Mutating a minibinder against a VbhA domain protein

The target is an antitoxin VbhA domain-containing protein from Mesorhizobium.

Target sequence: MRALIGAHEATYVGLHRVVHQAGSSSHERKRADRIEQEALLAICSYPAISRGDRRAKADYLLTAEARGELDLEEHMQAILHSMKR

Starting binder sequence: MKEDLERILDFLRQGDLDAAEDAVEEFAEKVAGTRAGLRIALEIYKKLMYLLENGITSEEAIERAEREIEEFYNRVMSGSYREPDPLREYKENR

Structure prediction before any mutation:
């Protein structure tokens, strides 16, 4: 769980940099966005088994939701599925 | 909502950790498909898994978790749950 969170944090920082960088291309922004979305989906889909992993997953996803990052239906469904046994 | 939360907390007070986890999963199924429900389910998971992970069963800790969950519920239902996002403009326009 911690490795997935760290990976998404890095992709979020990378997207922020590309979006605010003067002269970045549409292709560069779309690539960074896709990478960030995929890393967030990996967290949403991760079958957290231990109580520590479930807590860490929930805590991180609340941060993402507060920013409005969890507005894709695919992410919402992955979260709900992973909460079922 | 409050009935579901009390059921979960009652299992925690009894020390029935497996039943508490089952009750959280049942709540998540009830709220499937809504953003408000998803937020509440995540907050419940965050608070209760913290207690379960650390073996915390004191009445004071359970009551604090209940208050924090109820306060979060009220924020979500009033629409005041938001954090700054430097990427918001980009994401709204992608």
């Amino acid at each position: 769980m911690r490795a997935l969170i760290g990976a998404h944090e890095a992709t979020y920082v990378g997207l922020h940099r590309v979006v605010h960088q003067a002269g970045s291309s549409s292709h560069e922004r779309k690539r960074a966005d896709r990478i960030e979305q995929e890393a967030l989906l990996a967290i949403c889909s991760y079958p957290a088994i231990s109580r520590g992993d479930r807590r860490a997953k929930a805590d991180y996803l609340l941060t993402a939701e507060a920013r409005g990052e969890l507005d894709l239906e695919e992410h919402m469904q992955a979260i709900l599925h992973s909460m079922k046994r | 909502m409050k009935e579901d939360l009390e059921r979960i907390l009652d299992f925690l007070r009894q020390g029935d950790l497996d039943a508490a986890e089952d009750a959280v999963e049942e709540f998540a199924e009830k709220v499937a498909g809504t953003r408000a429900g998803l937020r509440i389910a995540l907050e419940i998971y965050k608070k209760l898994m913290y207690l379960l992970e650390n073996g915390i069963t004191s009445e004071e800790a359970i009551e604090r978790a209940e208050r924090e969950i109820e306060e979060f519920y009220n924020r979500v239902m009033s629409g005041s749950y938001r954090e700054p996002d430097p990427l918001r403009e980009y994401k709204e326009n992608r």

Every structure and every effect on binding described here is a computed prediction, not a measurement.

Round 1 applies Ala32→Gly + Tyr45→Leu + Arg88→Ser to the starting binder. The model finds the result more likely to bind, and it becomes the reference, the design on which further mutations are made and judged. Ala32, in a loop, rested against target Leu80, and Tyr45, in helix 3, against target Met83. Their smaller replacements only graze the target, while position 88 has no steady contact in either form. Less bulk may let the helices settle together, but no single mutation can be credited.

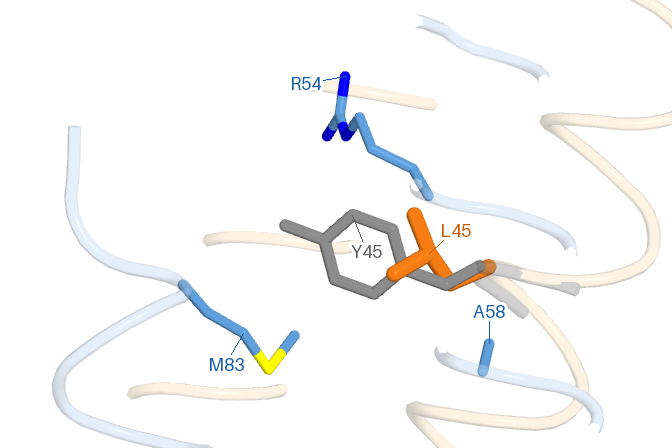
Binder Tyr45→Leu, with the old side chain in gray, the new one in orange, and target Arg54, Ala58 and Met83 in blue. Only one of the repeated predictions is pictured each time, with dashes for its possible hydrogen bonds; the discussion ignores those that don't recur across predictions.

Round 2 tries Tyr90→Trp in binder helix 5. By the model, binding is about as likely as before, so Tyr90 stays. The tyrosine lies against target Val19 and Arg29; the larger indole keeps both and also reaches target Leu15 and Asp33. Either aromatic ring seems to suit this patch, and the extra coverage brings no evident gain.

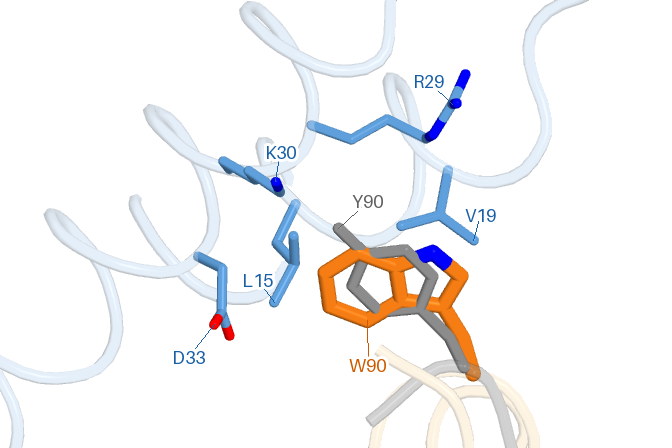
Binder Tyr90→Trp with target Leu15, Val19, Arg29 and Asp33.

In round 3, Glu25→Asp + Arg35→Lys + Glu83→Tyr leaves the predicted likelihood of binding essentially unchanged, and the reference stands. The shorter acid at 25 pairs with target Arg54 instead of Arg85. Lys35 forms a salt bridge with target Asp71, where arginine paired with Glu65, and Tyr83 leans on target Ala66 as the glutamate did. The two conserved charges find new partners, which may explain the tolerance.

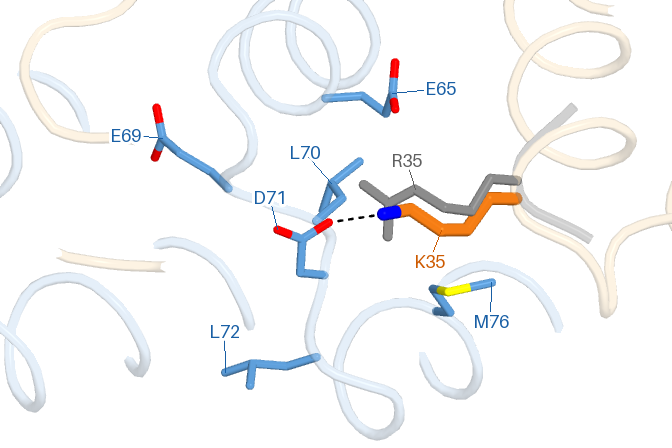
Binder Arg35→Lys with target Glu65, Asp71 and Met76.

Round 4 brings Glu53→Gln + Asp85→Val + Lys91→Tyr, which the model rates far less likely to bind; the set is dropped. Neutral Gln53 gives up a salt bridge to target Arg55, and Val85 cannot make the aspartate's hydrogen bond to target Tyr12. Tyr91 settles against target Val19 and Arg29, but this new packing apparently fails to offset the lost polar contacts.

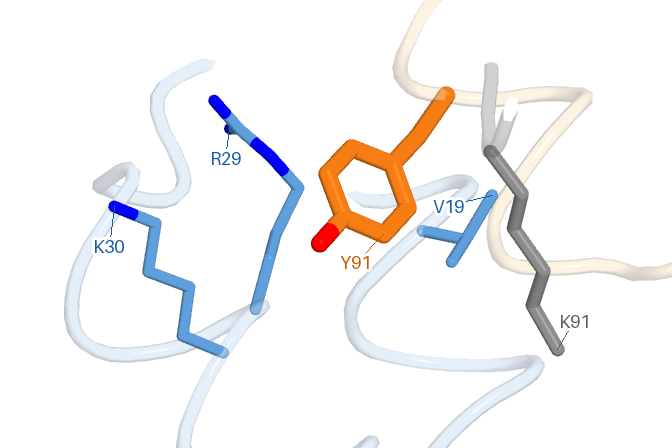
Binder Lys91→Tyr with target Val19, Arg29 and Lys30, the old binder superimposed on the new pose.

Round 5 tests Leu38→Phe + Leu52→Val + Glu92→Trp. This design is much less likely to bind, by the model, and is discarded. In the reference, Leu38 nestles against target Met76 and Ile79, Leu52 meets target Arg51 through packing and a backbone hydrogen bond, and Glu92 has no steady partner. The mutant cannot be placed reliably on the target, so its contacts offer no explanation; crowding by the ring at 38 is one possibility.

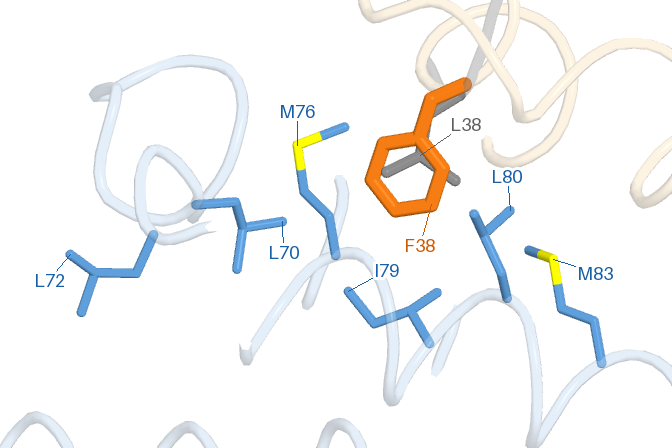
Binder Leu38→Phe with target Met76, Ile79, Leu80 and Met83.

With Asp18→Trp + Gly32→Tyr + Arg35→Phe, round 6 makes binding far less likely in the model, and the reference is kept. Phe35 lies against target Leu70, Asp71 and Met76 but has no charge to sustain the salt bridge with Glu65. Tyr32 gains a hydrogen bond to target Gln77, while Trp18 hardly reaches the target. Both the lost charge and the added bulk are plausible causes.

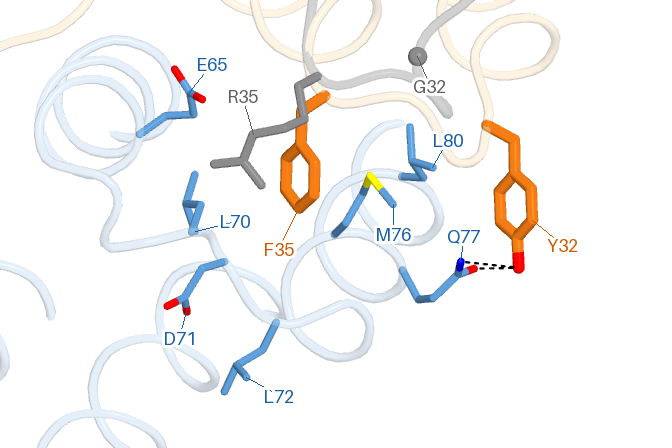
Binder Arg35→Phe and Gly32→Tyr with target Glu65, Asp71, Met76, Gln77 and Leu80.

Round 7 introduces Ser78→Ala + Asp85→Ser + Pro86→Gly. The design is predicted to be more likely to bind and becomes the reference. Ser85 exchanges the hydrogen bond to target Tyr12 for one to Glu69, and its backbone bonds to that of target Arg67. Gly86 gives up the proline's packing against target His16, and position 78 stays out of contact. Nearby, binder Leu87 and Ser88 gain contacts with target Glu69 and Gly68, respectively. A more flexible, less acidic binder loop may follow this target loop more closely.

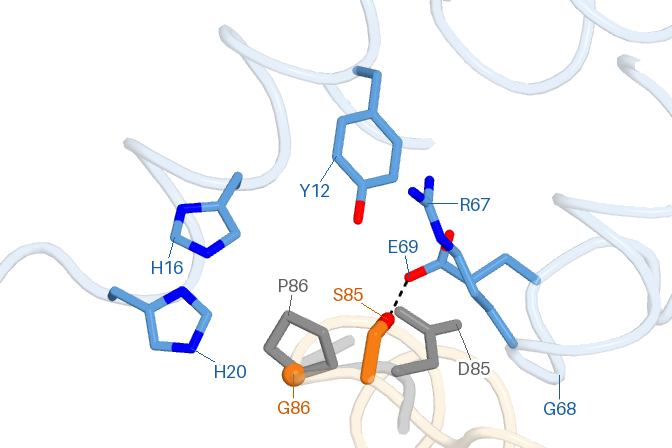
Binder Asp85→Ser and Pro86→Gly with target Tyr12, His16, Arg67 and Glu69.

Round 8 combines Leu38→Trp + Met49→Gln + Pro84→Gln. The model judges it far less likely to bind, and none of the three is retained. Trp38 still meets target Met76 and Ile79, but trades Leu80 for the charged Glu65. Gln49 keeps target Arg54 and Arg55 yet loses Arg51, and Gln84 has no steady contact. Leucine probably fits the hydrophobic patch better, and methionine may better suit the aliphatic stems of the arginines.

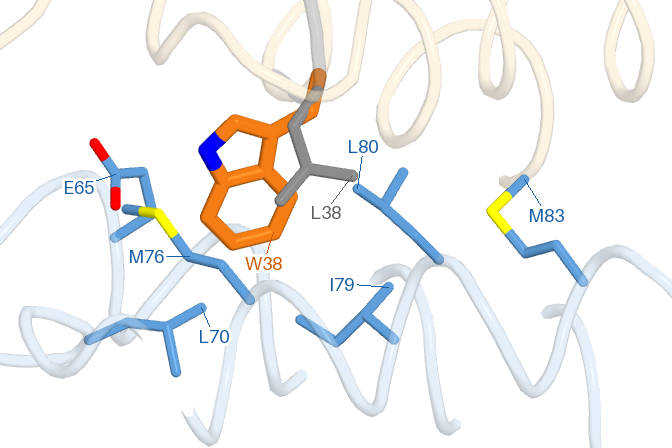
Binder Leu38→Trp with target Glu65, Met76, Ile79 and Leu80.

In round 9, Glu21→Arg + Tyr81→Glu + Glu83→Arg yields a design much less likely to bind, by the model, and it is set aside. Glu21 formed salt bridges with target Arg54 and Arg85; arginine puts a positive charge beside both, so repulsion is a likely contributor. Glu81 also loses the tyrosine's hydrogen bond to the backbone of target Leu62 and most of its contact with Ala66. Arg83 preserves the backbone bond to target Ala66.

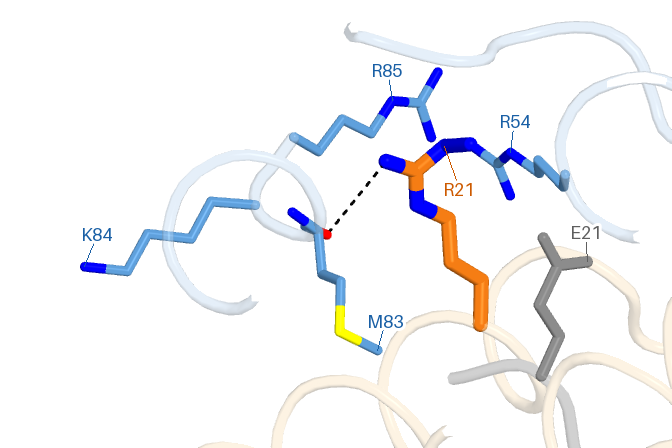
Binder Glu21→Arg with target Arg54 and Arg85.

Round 10 makes Asp22→Glu + Tyr50→Asp + Leu52→Gly. Binding becomes far less likely according to the model, so the reference holds. Glu22 loses the salt bridge to target Arg85 despite keeping its charge. Gly52 loses the packing and backbone hydrogen bond with target Arg51, and glycine may also loosen helix 3. Asp50 adds a salt bridge to target Arg55, against which the tyrosine only rested, but that does not rescue the combination.

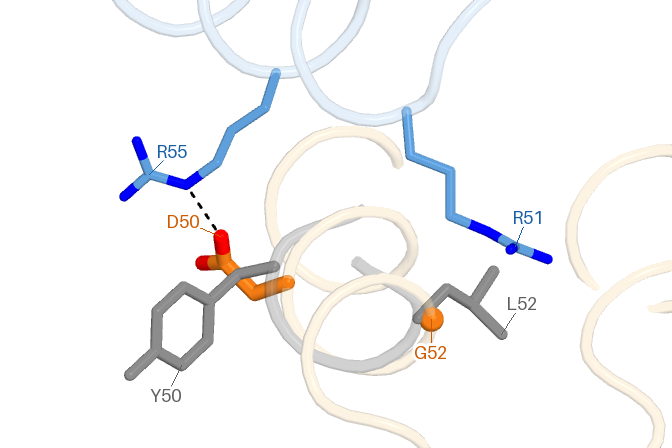
Binder Tyr50→Asp and Leu52→Gly with target Arg51 and Arg55.

Round 11, Leu42→Ala + Glu83→Asn + Ser88→Arg, is predicted to be far less likely to bind and is not carried forward. Leu42 spanned target Ala58 and Leu62, whereas alanine reaches only Leu62. Asn83 keeps the backbone bond to target Ala66 and Arg88 the contact with target Gly68, although binder Leu87 slips off target Glu69. Thinner hydrophobic packing at 42 is the most direct explanation, though it is not tested alone.

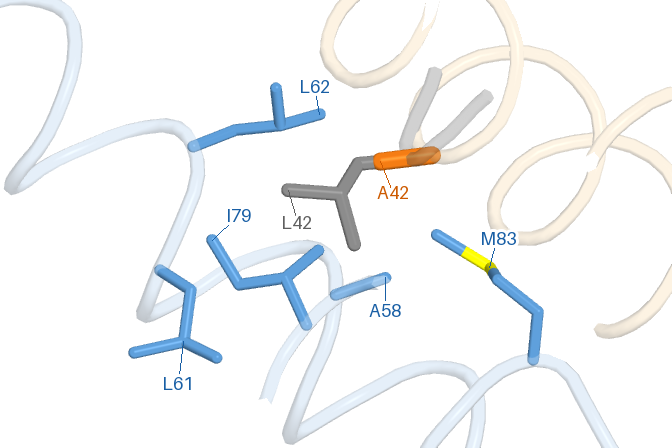
Binder Leu42→Ala with target Ala58, Leu61 and Leu62.

Round 12 makes the single mutation Arg39→Ala. By the model, the design is more likely to bind, and it takes over as the reference. Arg39 formed a salt bridge with target Glu65, which alanine merely brushes. Elsewhere, binder Tyr81 gains a hydrogen bond to that glutamate, Leu45 meets target Ala58, and Leu87 gains a backbone hydrogen bond to target Glu69. With binder Arg35 and Arg82 pairing with Glu65 in this design, the long side chain at 39 may have been dispensable and in the way.

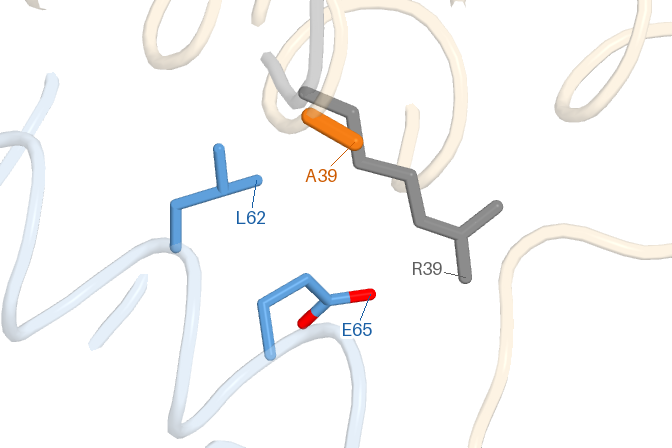
Binder Arg39→Ala with target Leu62 and Glu65.

Round 13 tests Gly32→Tyr alone. The model finds it less likely to bind, and glycine stays. The tyrosine hydrogen-bonds to target Gln77 and lies against Leu80, where glycine made little contact. However, binder Arg35 leaves target Met76, and binder Leu87 and Tyr90 lose hydrogen bonds to target Glu69 and Asp33. Bulk here seems to buy local contacts at the expense of the wider fit.

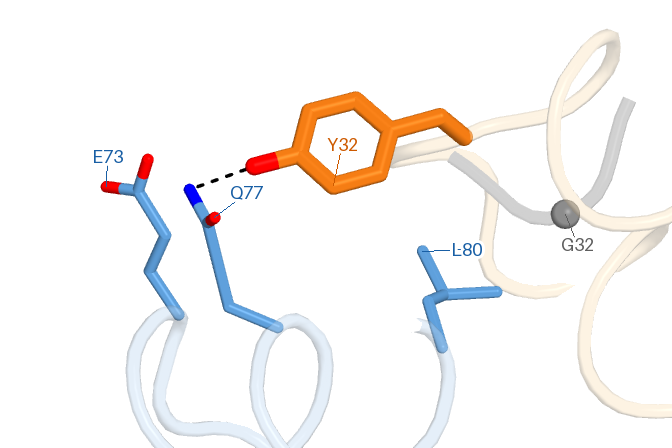
Binder Gly32→Tyr with target Glu73, Gln77 and Leu80.

In round 14, Arg7→Glu + Leu45→Met + Ser85→Asp lowers the modelled likelihood of binding and is rejected. Position 7 has no steady target contact. Met45 adds packing with target Met83, and Asp85 recovers the hydrogen bond to target Tyr12 and pairs with Arg67. These gains do not explain the result. The cost may lie with binder Arg35, which picks up target Gly68 but loses its bonds to the backbone of Leu70 and Asp71.

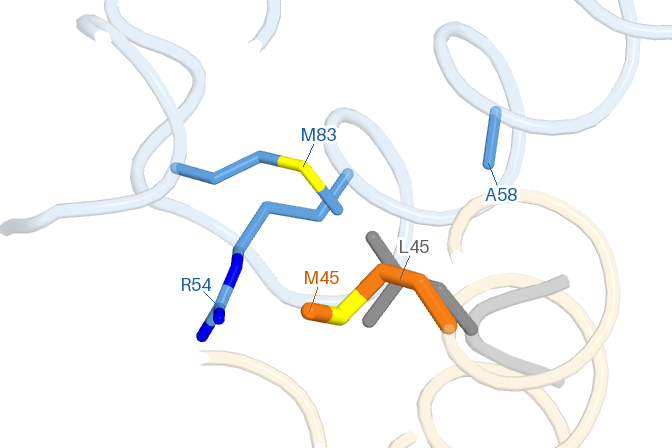
Binder Leu45→Met with target Arg54, Ala58 and Met83.

Round 15 applies Lys2→Arg + Glu83→Asn + Gly86→Ala. This variant is less likely to bind, by the model, leaving the reference in place. Local contacts give little reason: position 2 stays off the target, Asn83 retains the backbone bond to target Ala66, and Ala86, like glycine, only skims the surface. Binder Arg35 and Leu87 lose hydrogen bonds to target Asp71 and Glu69, perhaps reflecting a small shift in the pose.

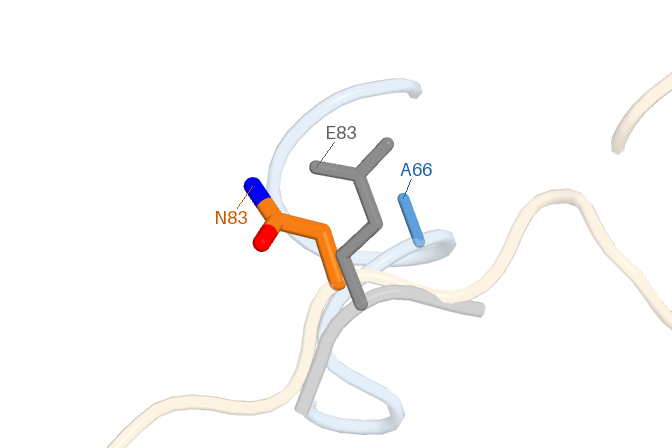
Binder Glu83→Asn with target Ala66.

Round 16 tries Arg35→Leu + Arg82→Thr + Lys91→Tyr. Binding is predicted to be less likely, and the mutations are dropped. Leu35 keeps the contact with target Met76 but loses the salt bridge to Glu65 and the bonds to the backbone of Leu70 and Asp71. Thr82 also lets go of target Glu65, and Tyr91 replaces a salt bridge to target Glu36 with a hydrogen bond. Removing three positive charges probably leaves this acidic region poorly matched.

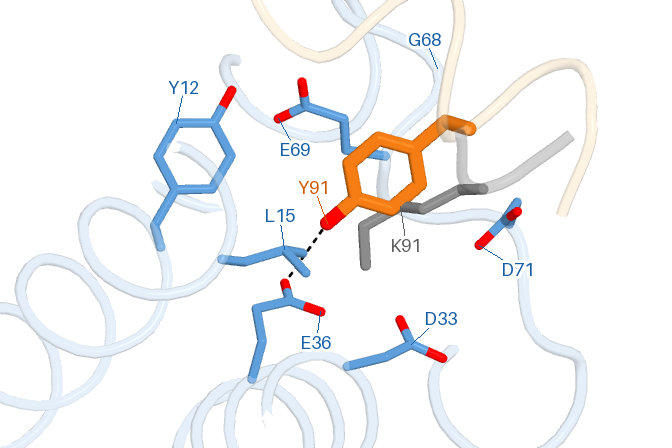
Binder Lys91→Tyr with target Glu36, Glu69 and Asp71.

Round 17 changes the binder's C-terminal residue, Arg94→Met. The model rates it less likely to bind, so arginine is kept. Methionine rests against target Lys30 and Asp33 but cannot reproduce the salt bridges to Asp33 and Asp71. As this mutation stands alone, it suggests that the site favors positive charge over a long side chain as such.

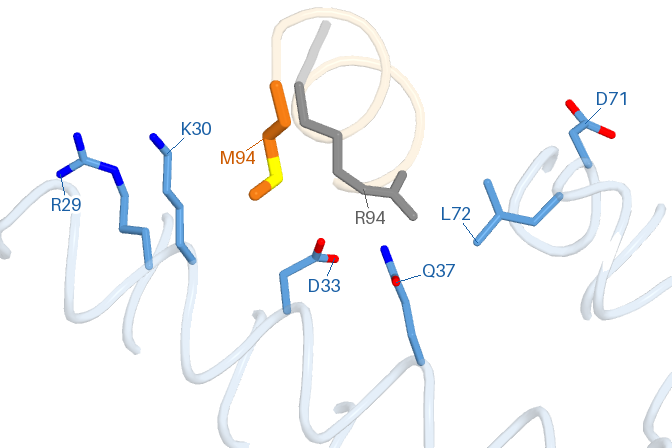
Binder Arg94→Met with target Lys30, Asp33 and Asp71.

The best design overall is the reference from round 12, carrying Ala32→Gly + Arg39→Ala + Tyr45→Leu + Ser78→Ala + Asp85→Ser + Pro86→Gly + Arg88→Ser. By the model it is far more likely to bind than the starting binder, and its interface is predicted with confidence.

Final binder sequence: MKEDLERILDFLRQGDLDAAEDAVEEFAEKVGGTRAGLAIALEILKKLMYLLENGITSEEAIERAEREIEEFYNRVMAGSYREPSGLSEYKENR

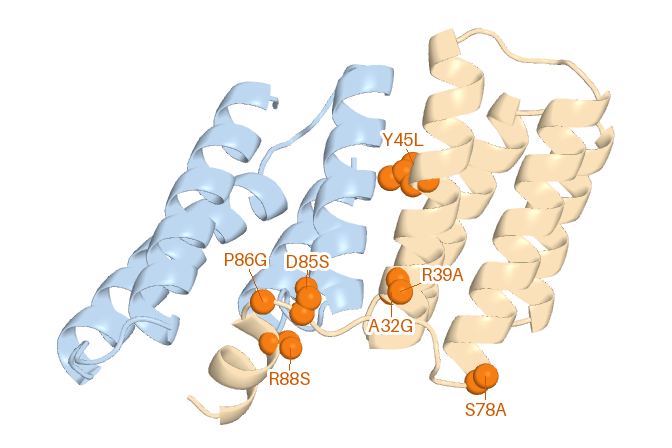
The whole final complex, with the target in pale blue, the binder in pale orange, and side chains that differ from the start as orange spheres.

Against this target, the predictions favor medium-sized hydrophobic side chains along binder helix 3: Leu38 on target Met76 and Ile79, Leu42 on target Ala58, Leu61 and Leu62, Leu45 on target Ala58, and Met49 and Leu52 around target Arg51. Matching charges surround this core. Binder acids at 21, 25 and 53 face target Arg54, Arg55 and Arg85, while positive side chains at binder 35, 82, 91 and 94 face target Glu65, Glu36, Asp33 and Asp71. Binder Leu87 and an aromatic ring at 90 cover a second patch around target Val19.

The predictions also favor small residues at binder 32 and 39, and probably at 85 and 86. Single mutations support the preferences at 32, 39 and 94; the others rest on grouped changes or contacts alone. The changes to avoid, by the model, are large rings at 32 or 38, truncation of Leu42 or Leu52, a positive charge at 21, and loss of charge at 35 or 94, even when the replacement makes new contacts of its own.